Nanobody substitutions on the helix and strand face of a Rhizobiaceae KTSC domain-containing protein

The binder covers a patch of the target where a helix, the loop that follows it and a nearby strand region come together. The patch is mixed in character: greasy side chains sit among small hydroxyl-bearing ones, with few charges. The target is a KTSC domain-containing protein from Rhizobiaceae, and the binder is a nanobody. Structures and outcomes here are all computed, not measured: "better" and "worse" reflect how favorably a structure prediction model rates each variant's interface, and whether any design really binds is unknown.

Target sequence: MHRIAVSSRLIAEIAYDPDRQHLDVTFQDGVVRELAQVPTKTVSGLLTATSPGSYYMTYIRKVFPRRDGTAASQSARTA

Starting nanobody sequence: EVQLVESGGGLVQAGGSLRLSCVASGISLSHNINAWYRQPPGNERDWVATIRKSLILYADSVKGRFTVSRDNAKNTLYLQMNSLEPEDTATYYCWDNKRKIWGQGTLVTVSS

Co-folded model of the target and the binder:
Amino acid sequence: MHRIAVSSRLIAEIAYDPDRQHLDVTFQDGVVRELAQVPTKTVSGLLTATSPGSYYMTYIRKVFPRRDGTAASQSARTA
Amino acid sequence: EVQLVESGGGLVQAGGSLRLSCVASGISLSHNINAWYRQPPGNERDWVATIRKSLILYADSVKGRFTVSRDNAKNTLYLQMNSLEPEDTATYYCWDNKRKIWGQGTLVTVSS
């Protein structure tokens, strides 16, 4: 996985594996969201967005399945 | 003062190769997020590839055929395009995310 710091009030860092399409999002409070089936286009959009936090909330949150369970659409965090 | 200038475009037959260059002045590309986009005739600008450090992301339509690289000493971003197809015909643009700027573009025409 490639780790990238993000300038955002919501997101501290992401880690992405383009071959597996696995995206880990670390929030400023230290919580980690582990996602699957995240296209490379979406990750590029996140990295180049004017507001990475807003991009995440609009295009990533609740869109992609979580890797740690069967119920990927349920959000456990408001961050 | 800050400028990106693309070059290396031209006419090439299907199956051929081209290498595009994007030379930056007034800004260092090292550690930046840089990207290639392309605009086919009559269409919107489409994402092609993004690079930051060791992370390189490609659009599905170009994966395996295109390679992005960056030479920090020359302050230059490259796009190596192999196995070109007529659908790759477009004006190719370089993007720097730190300054939110585009280059002027370089035209690639792929003939059948």

Residues are counted straight along each chain, not by an antibody numbering scheme. On the target, T40, K41, V43, S44, L47 and T48 lie in helices, H2, I4 and Y16 in strands, and P18, A49 and T50 in loops.

In the starting model, CDR2 of the binder does much of the work. Its L57 reaches into a pocket formed by the target's Y16, P18, T40, V43 and S44, while L55 covers H2, I4 and P18. R52 lies against I4 and hydrogen-bonds to the backbone of A5, T50 and S54 bond to S44 and H2, and the backbone of Y58 bonds to T40. From the framework, W47 covers T40, K41 and S44 and also bonds to S44. In CDR1, I33 sits on L47. In CDR3, N97 touches T48 and its side chain bonds to the backbone of L47. This design is the first incumbent.

The first mutant is I56R+L57G, two neighboring substitutions in CDR2. It ranks far worse than the incumbent, which stays. I56 only grazes the target's P18, whereas L57 fills the pocket between Y16 and the helix. The mutant gives no trustworthy placement on the target, so its new contacts can't be read. Glycine has no side chain to fill that pocket, which probably hurts, but the pair can't be split into separate effects.

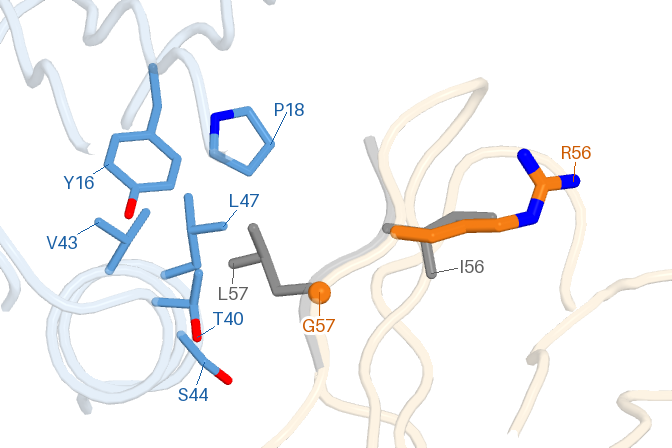
Close-up of I56R+L57G laid onto the earlier design's pose, old side chains gray, new ones orange, and target residues including Y16, P18, T40, V43 and S44 blue. These views use one predicted model apiece and draw its polar contacts as dashes; the discussion ignores those that don't recur across predictions.

L57T changes the pocket residue alone. This mutant also ranks far worse, and the incumbent is kept. Leucine's contacts with Y16, P18, T40, V43 and S44 are replaced by a model with no reliable binding pose. Threonine is smaller and more polar than leucine, so it likely fills a greasy pocket less well.

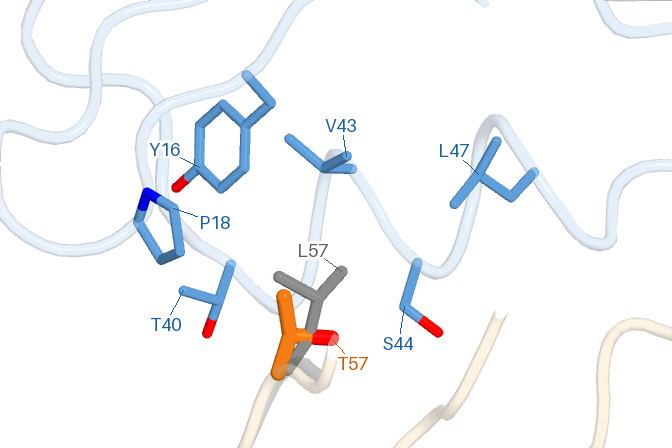
Close-up of L57T laid onto the earlier design's pose, with target residues Y16, P18, T40, V43, S44 and L47.

In CDR1, I33F puts an aromatic ring where isoleucine touches the target's L47. The mutant ranks far worse than the incumbent and is dropped. The prediction no longer docks with confidence, so L47's new surroundings are unknown. A plausible reason is size: phenylalanine is bulkier than isoleucine.

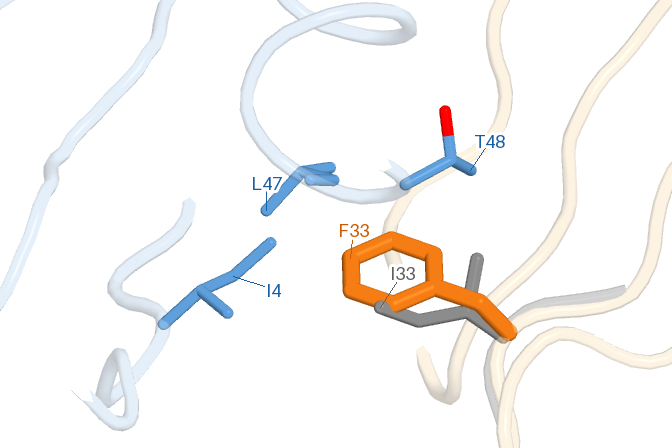
Close-up of I33F laid onto the earlier design's pose, with target residues I4, L47 and T48.

K100M, in CDR3, trades a charged side chain for an uncharged one of similar length. It ranks far worse, leaving the incumbent in place. K100 makes only slight contact with the target's T48 and A49, and the mutant has no dependable pose to compare. Such thin contacts don't explain so large a drop; losing the positive charge may matter.

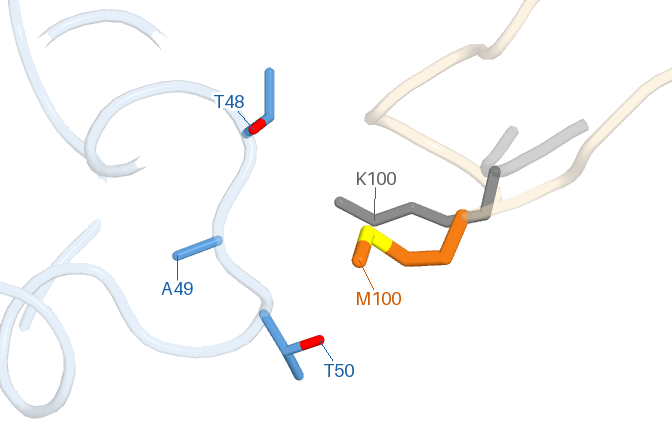
Close-up of K100M, with target residues T48, A49 and T50.

Also in CDR3, N97F replaces a small polar side chain with a large aromatic one. The mutant ranks worse, and the incumbent holds. F97 still touches T48, but the hydrogen bond from N97 to the backbone of L47 is gone. Phenylalanine's side chain can't form such a bond, which probably accounts for at least part of the loss.

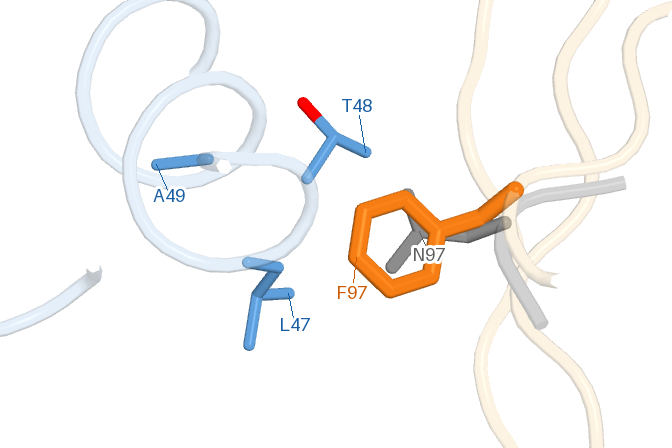
Close-up of N97F, with target residues L47, T48 and A49.

N97S keeps a polar group at the same position but shortens the side chain. It too ranks worse than the incumbent, which carries on. The asparagine's bond to L47 and its contact with T48 have no confident counterpart in the mutant's model. Serine may simply be too short to take over both roles.

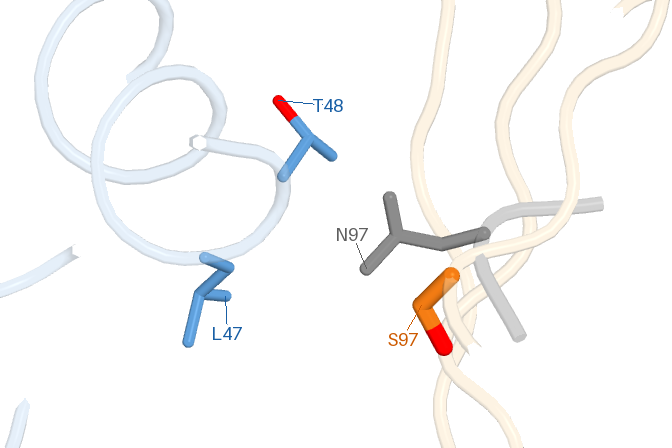
Close-up of N97S, with target residues L47 and T48.

N97H offers a larger side chain that can still hydrogen-bond. This mutant ranks worse, so the incumbent is unchanged. H97 keeps the contact with T48 but not the bond to the backbone of L47. Being able to hydrogen-bond is evidently not enough here; the ring's different size and shape may be why the bond isn't recovered.

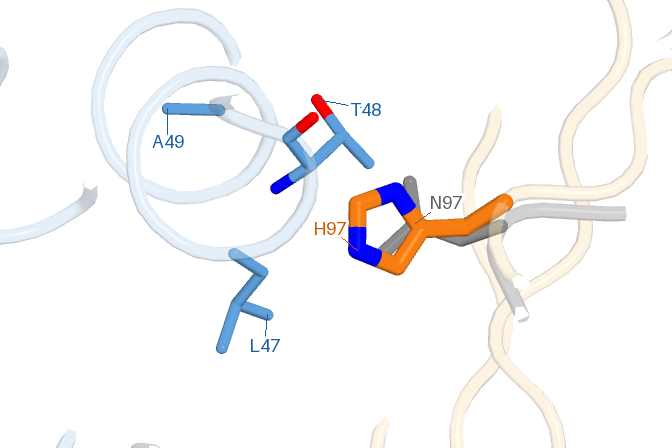
Close-up of N97H, with target residues L47, T48 and A49.

I56A+L57Y returns to CDR2, trimming one residue and enlarging the next. The mutant ranks far worse, and neither substitution is carried forward. I56 makes only marginal contact with P18, while L57 holds the pocket lined by Y16, P18, T40, V43 and S44. No convincing pose replaces that arrangement. Tyrosine is larger than leucine and carries a hydroxyl, a likely poor match for the pocket, though the contribution of I56A can't be separated.

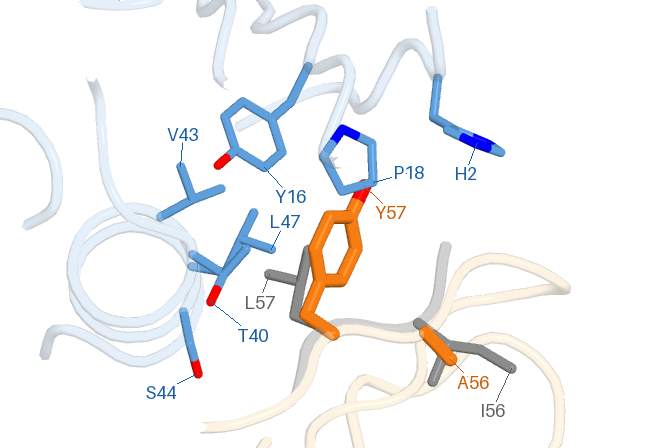
Close-up of I56A+L57Y laid onto the earlier design's pose, with target residues including Y16, P18, T40, V43 and S44.

N97I tests a branched, greasy side chain in CDR3. It ranks far worse than the incumbent, which remains. The bond to the backbone of L47 and the contact with T48 can't be traced in the mutant, whose placement is uncertain. Isoleucine's side chain can't hydrogen-bond, so the loss of that link is a reasonable explanation.

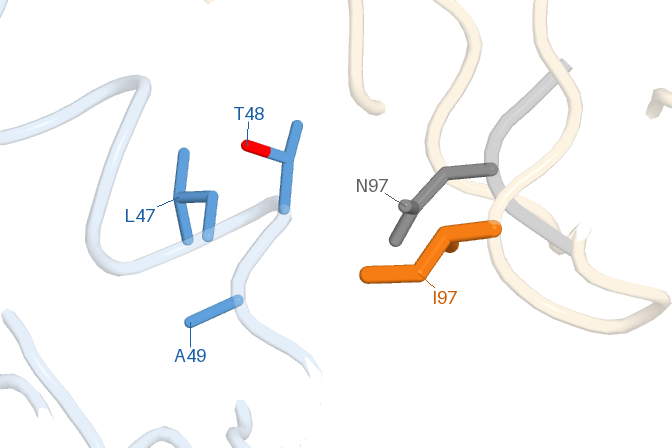
Close-up of N97I, with target residues L47, T48 and A49.

R52H, in CDR2, replaces a long charged side chain with a shorter ring. This mutant ranks far better and becomes the new incumbent. H52 still lies against the target's I4, although the arginine's bond to the backbone of A5 disappears. Nearby, the backbone of S54 gains a hydrogen bond to H2. The gain may come from placing a smaller, less strongly charged group beside greasy I4.

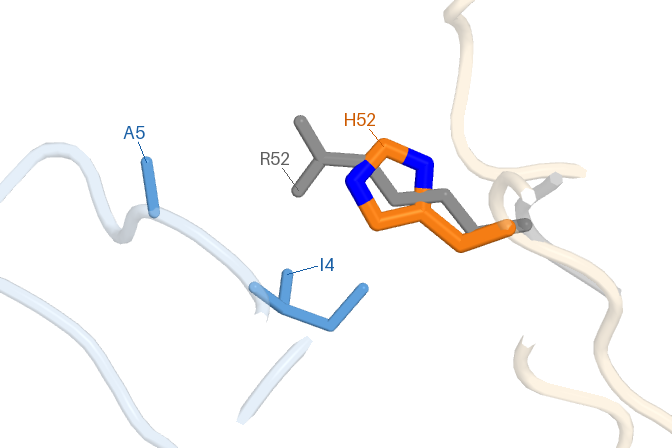
Close-up of R52H, with target residues I4 and A5.

I33V+H52V, built on that design, puts valine at one position in CDR1 and one in CDR2. The mutant ranks better, and both substitutions join the incumbent. V33 still touches L47 and V52 still touches I4, so the listed contacts stay the same. Small aliphatic side chains probably suit these two greasy neighbors, but the pair doesn't show which substitution helps.

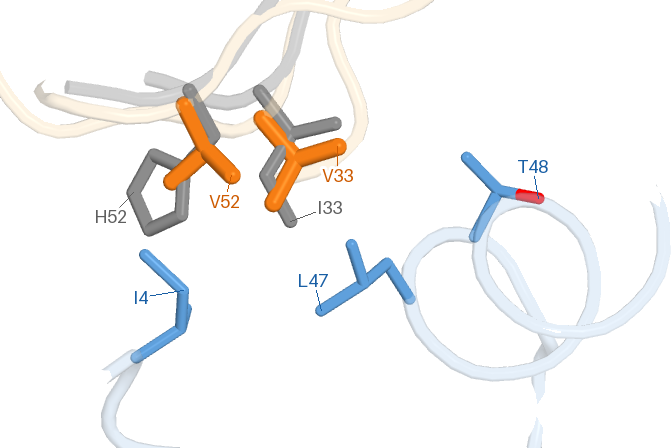
Close-up of I33V+H52V, with target residues I4, L47 and T48.

L57F brings an aromatic ring without a hydroxyl to the CDR2 pocket. It ranks far worse, and the incumbent keeps its leucine. In the current design L57 touches Y16, T40, V43 and S44; the mutant's model offers no secure pose in exchange. Phenylalanine is greasy enough, so its greater bulk and flat shape are the more likely problem.

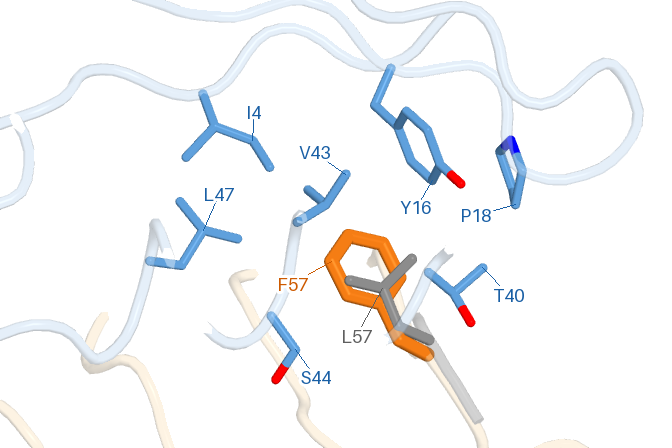
Close-up of L57F, with target residues including Y16, T40, V43, S44 and L47.

K100R keeps the positive charge in CDR3 but changes the group that carries it. The mutant ranks better and becomes the incumbent. Where K100 barely reaches T48, A49 and T50, R100 bonds to the backbone of T48, bonds to T50 and rests against T50 as well. Arginine can form several hydrogen bonds at once, which fits this polar corner.

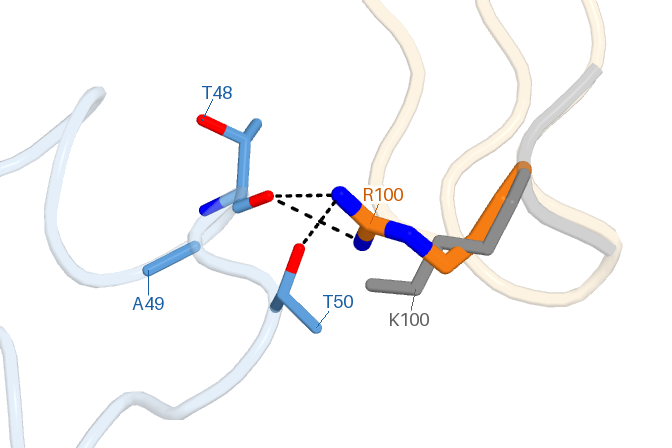
Close-up of K100R, with target residues T48, A49 and T50.

L55M swaps one greasy side chain in CDR2 for a more flexible one. It ranks about level with the incumbent, which is retained. M55 keeps its contact with H2 but exchanges I4 and P18 for Y16. Elsewhere, L57 picks up P18 and R100 no longer rests against T50. These gains and losses may roughly cancel, as both side chains are greasy and similar in size.

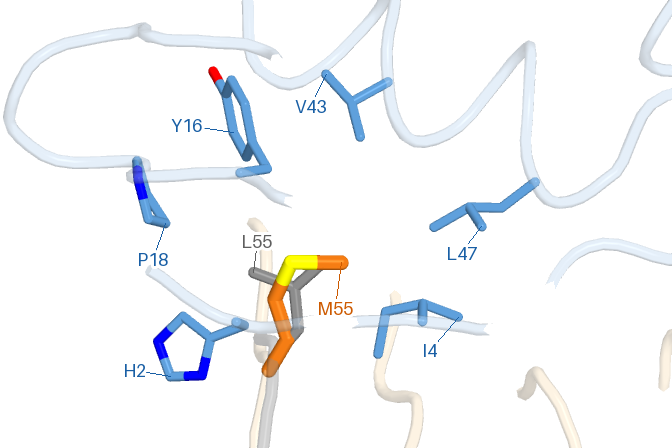
Close-up of L55M, with target residues including H2, I4, Y16 and P18.

N97Q lengthens the CDR3 side chain while keeping its amide. The mutant ranks far worse, and the incumbent stays. Q97 still touches T48 but bonds to the backbone of A49 instead of L47, and R100 loses its bonds to both T48 and T50. The extra length probably shifts the amide out of place, at the expense of its neighbor too.

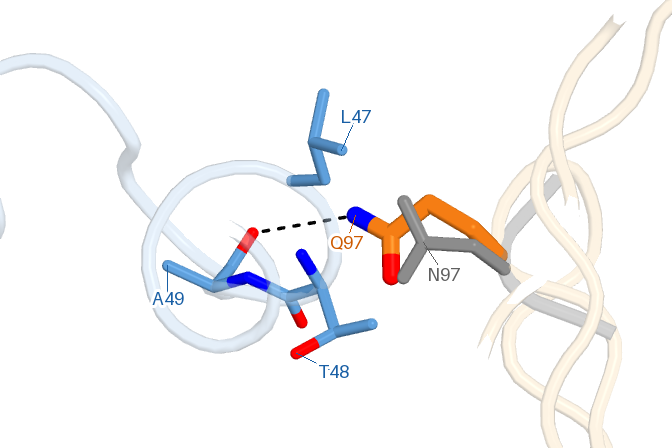
Close-up of N97Q, with target residues L47, T48 and A49.

T50S+Y58F makes two small trims in CDR2, each removing one group, a methyl and a hydroxyl. It ranks worse, so neither is adopted. S50 keeps the bond to the target's S44, and the backbone of F58 keeps the bond to T40. The contacts therefore don't explain the drop, nor can it be assigned to either substitution.

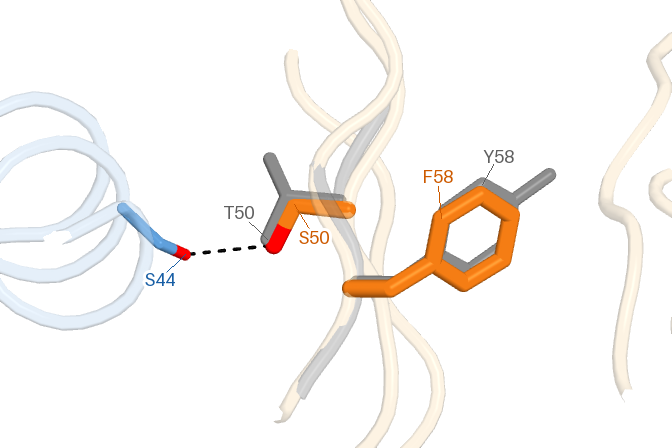
Close-up of T50S+Y58F, with target residue S44.

The best design overall is the K100R mutant, which carries I33V, R52V (reached by way of histidine) and K100R relative to the start. It ranks far better than the starting nanobody, and its predicted interface is confident.

Final nanobody sequence: EVQLVESGGGLVQAGGSLRLSCVASGISLSHNVNAWYRQPPGNERDWVATIVKSLILYADSVKGRFTVSRDNAKNTLYLQMNSLEPEDTATYYCWDNKRRIWGQGTLVTVSS

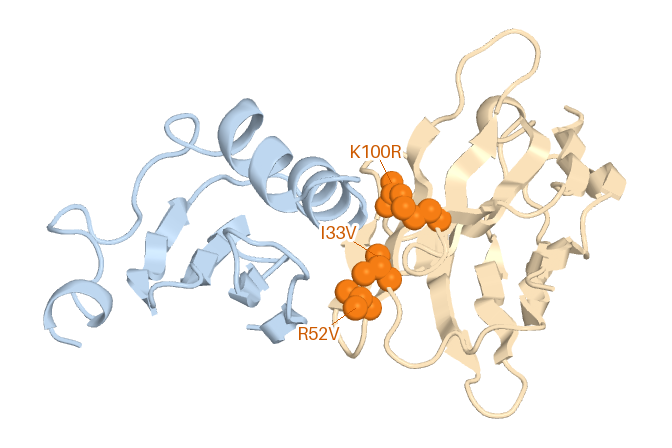
The whole final complex, target pale blue and binder pale orange, with the side chains that differ from the start shown as orange spheres.

What this target wants, as far as the predictions show, is a greasy center with well-placed polar contacts at its edge. Position 57 is the most demanding: leucine suits the pocket of Y16, T40, V43 and S44, while threonine and phenylalanine alone, and glycine and tyrosine in pairs, all rank far worse. Position 55 is more tolerant, with leucine and methionine about equal over H2 and its neighbors.

Beside I4, the predictions favor a compact side chain at position 52 over arginine. Histidine is a clear gain by itself; valine's further gain comes together with I33V. At position 33, next to L47, a small aliphatic residue looks suitable and phenylalanine is best avoided.

In CDR3, asparagine at 97 is worth keeping. None of its five replacements retains the bond to the backbone of L47, and all rank lower, whether smaller, larger, greasy or polar. Position 100 favors a positive charge, with arginine ahead of lysine and methionine far behind. T50 and Y58 are safer left together as they are, though which one matters remains open. W47 and S54, never varied here, keep contacts with the helix and with H2 that are sensible to preserve.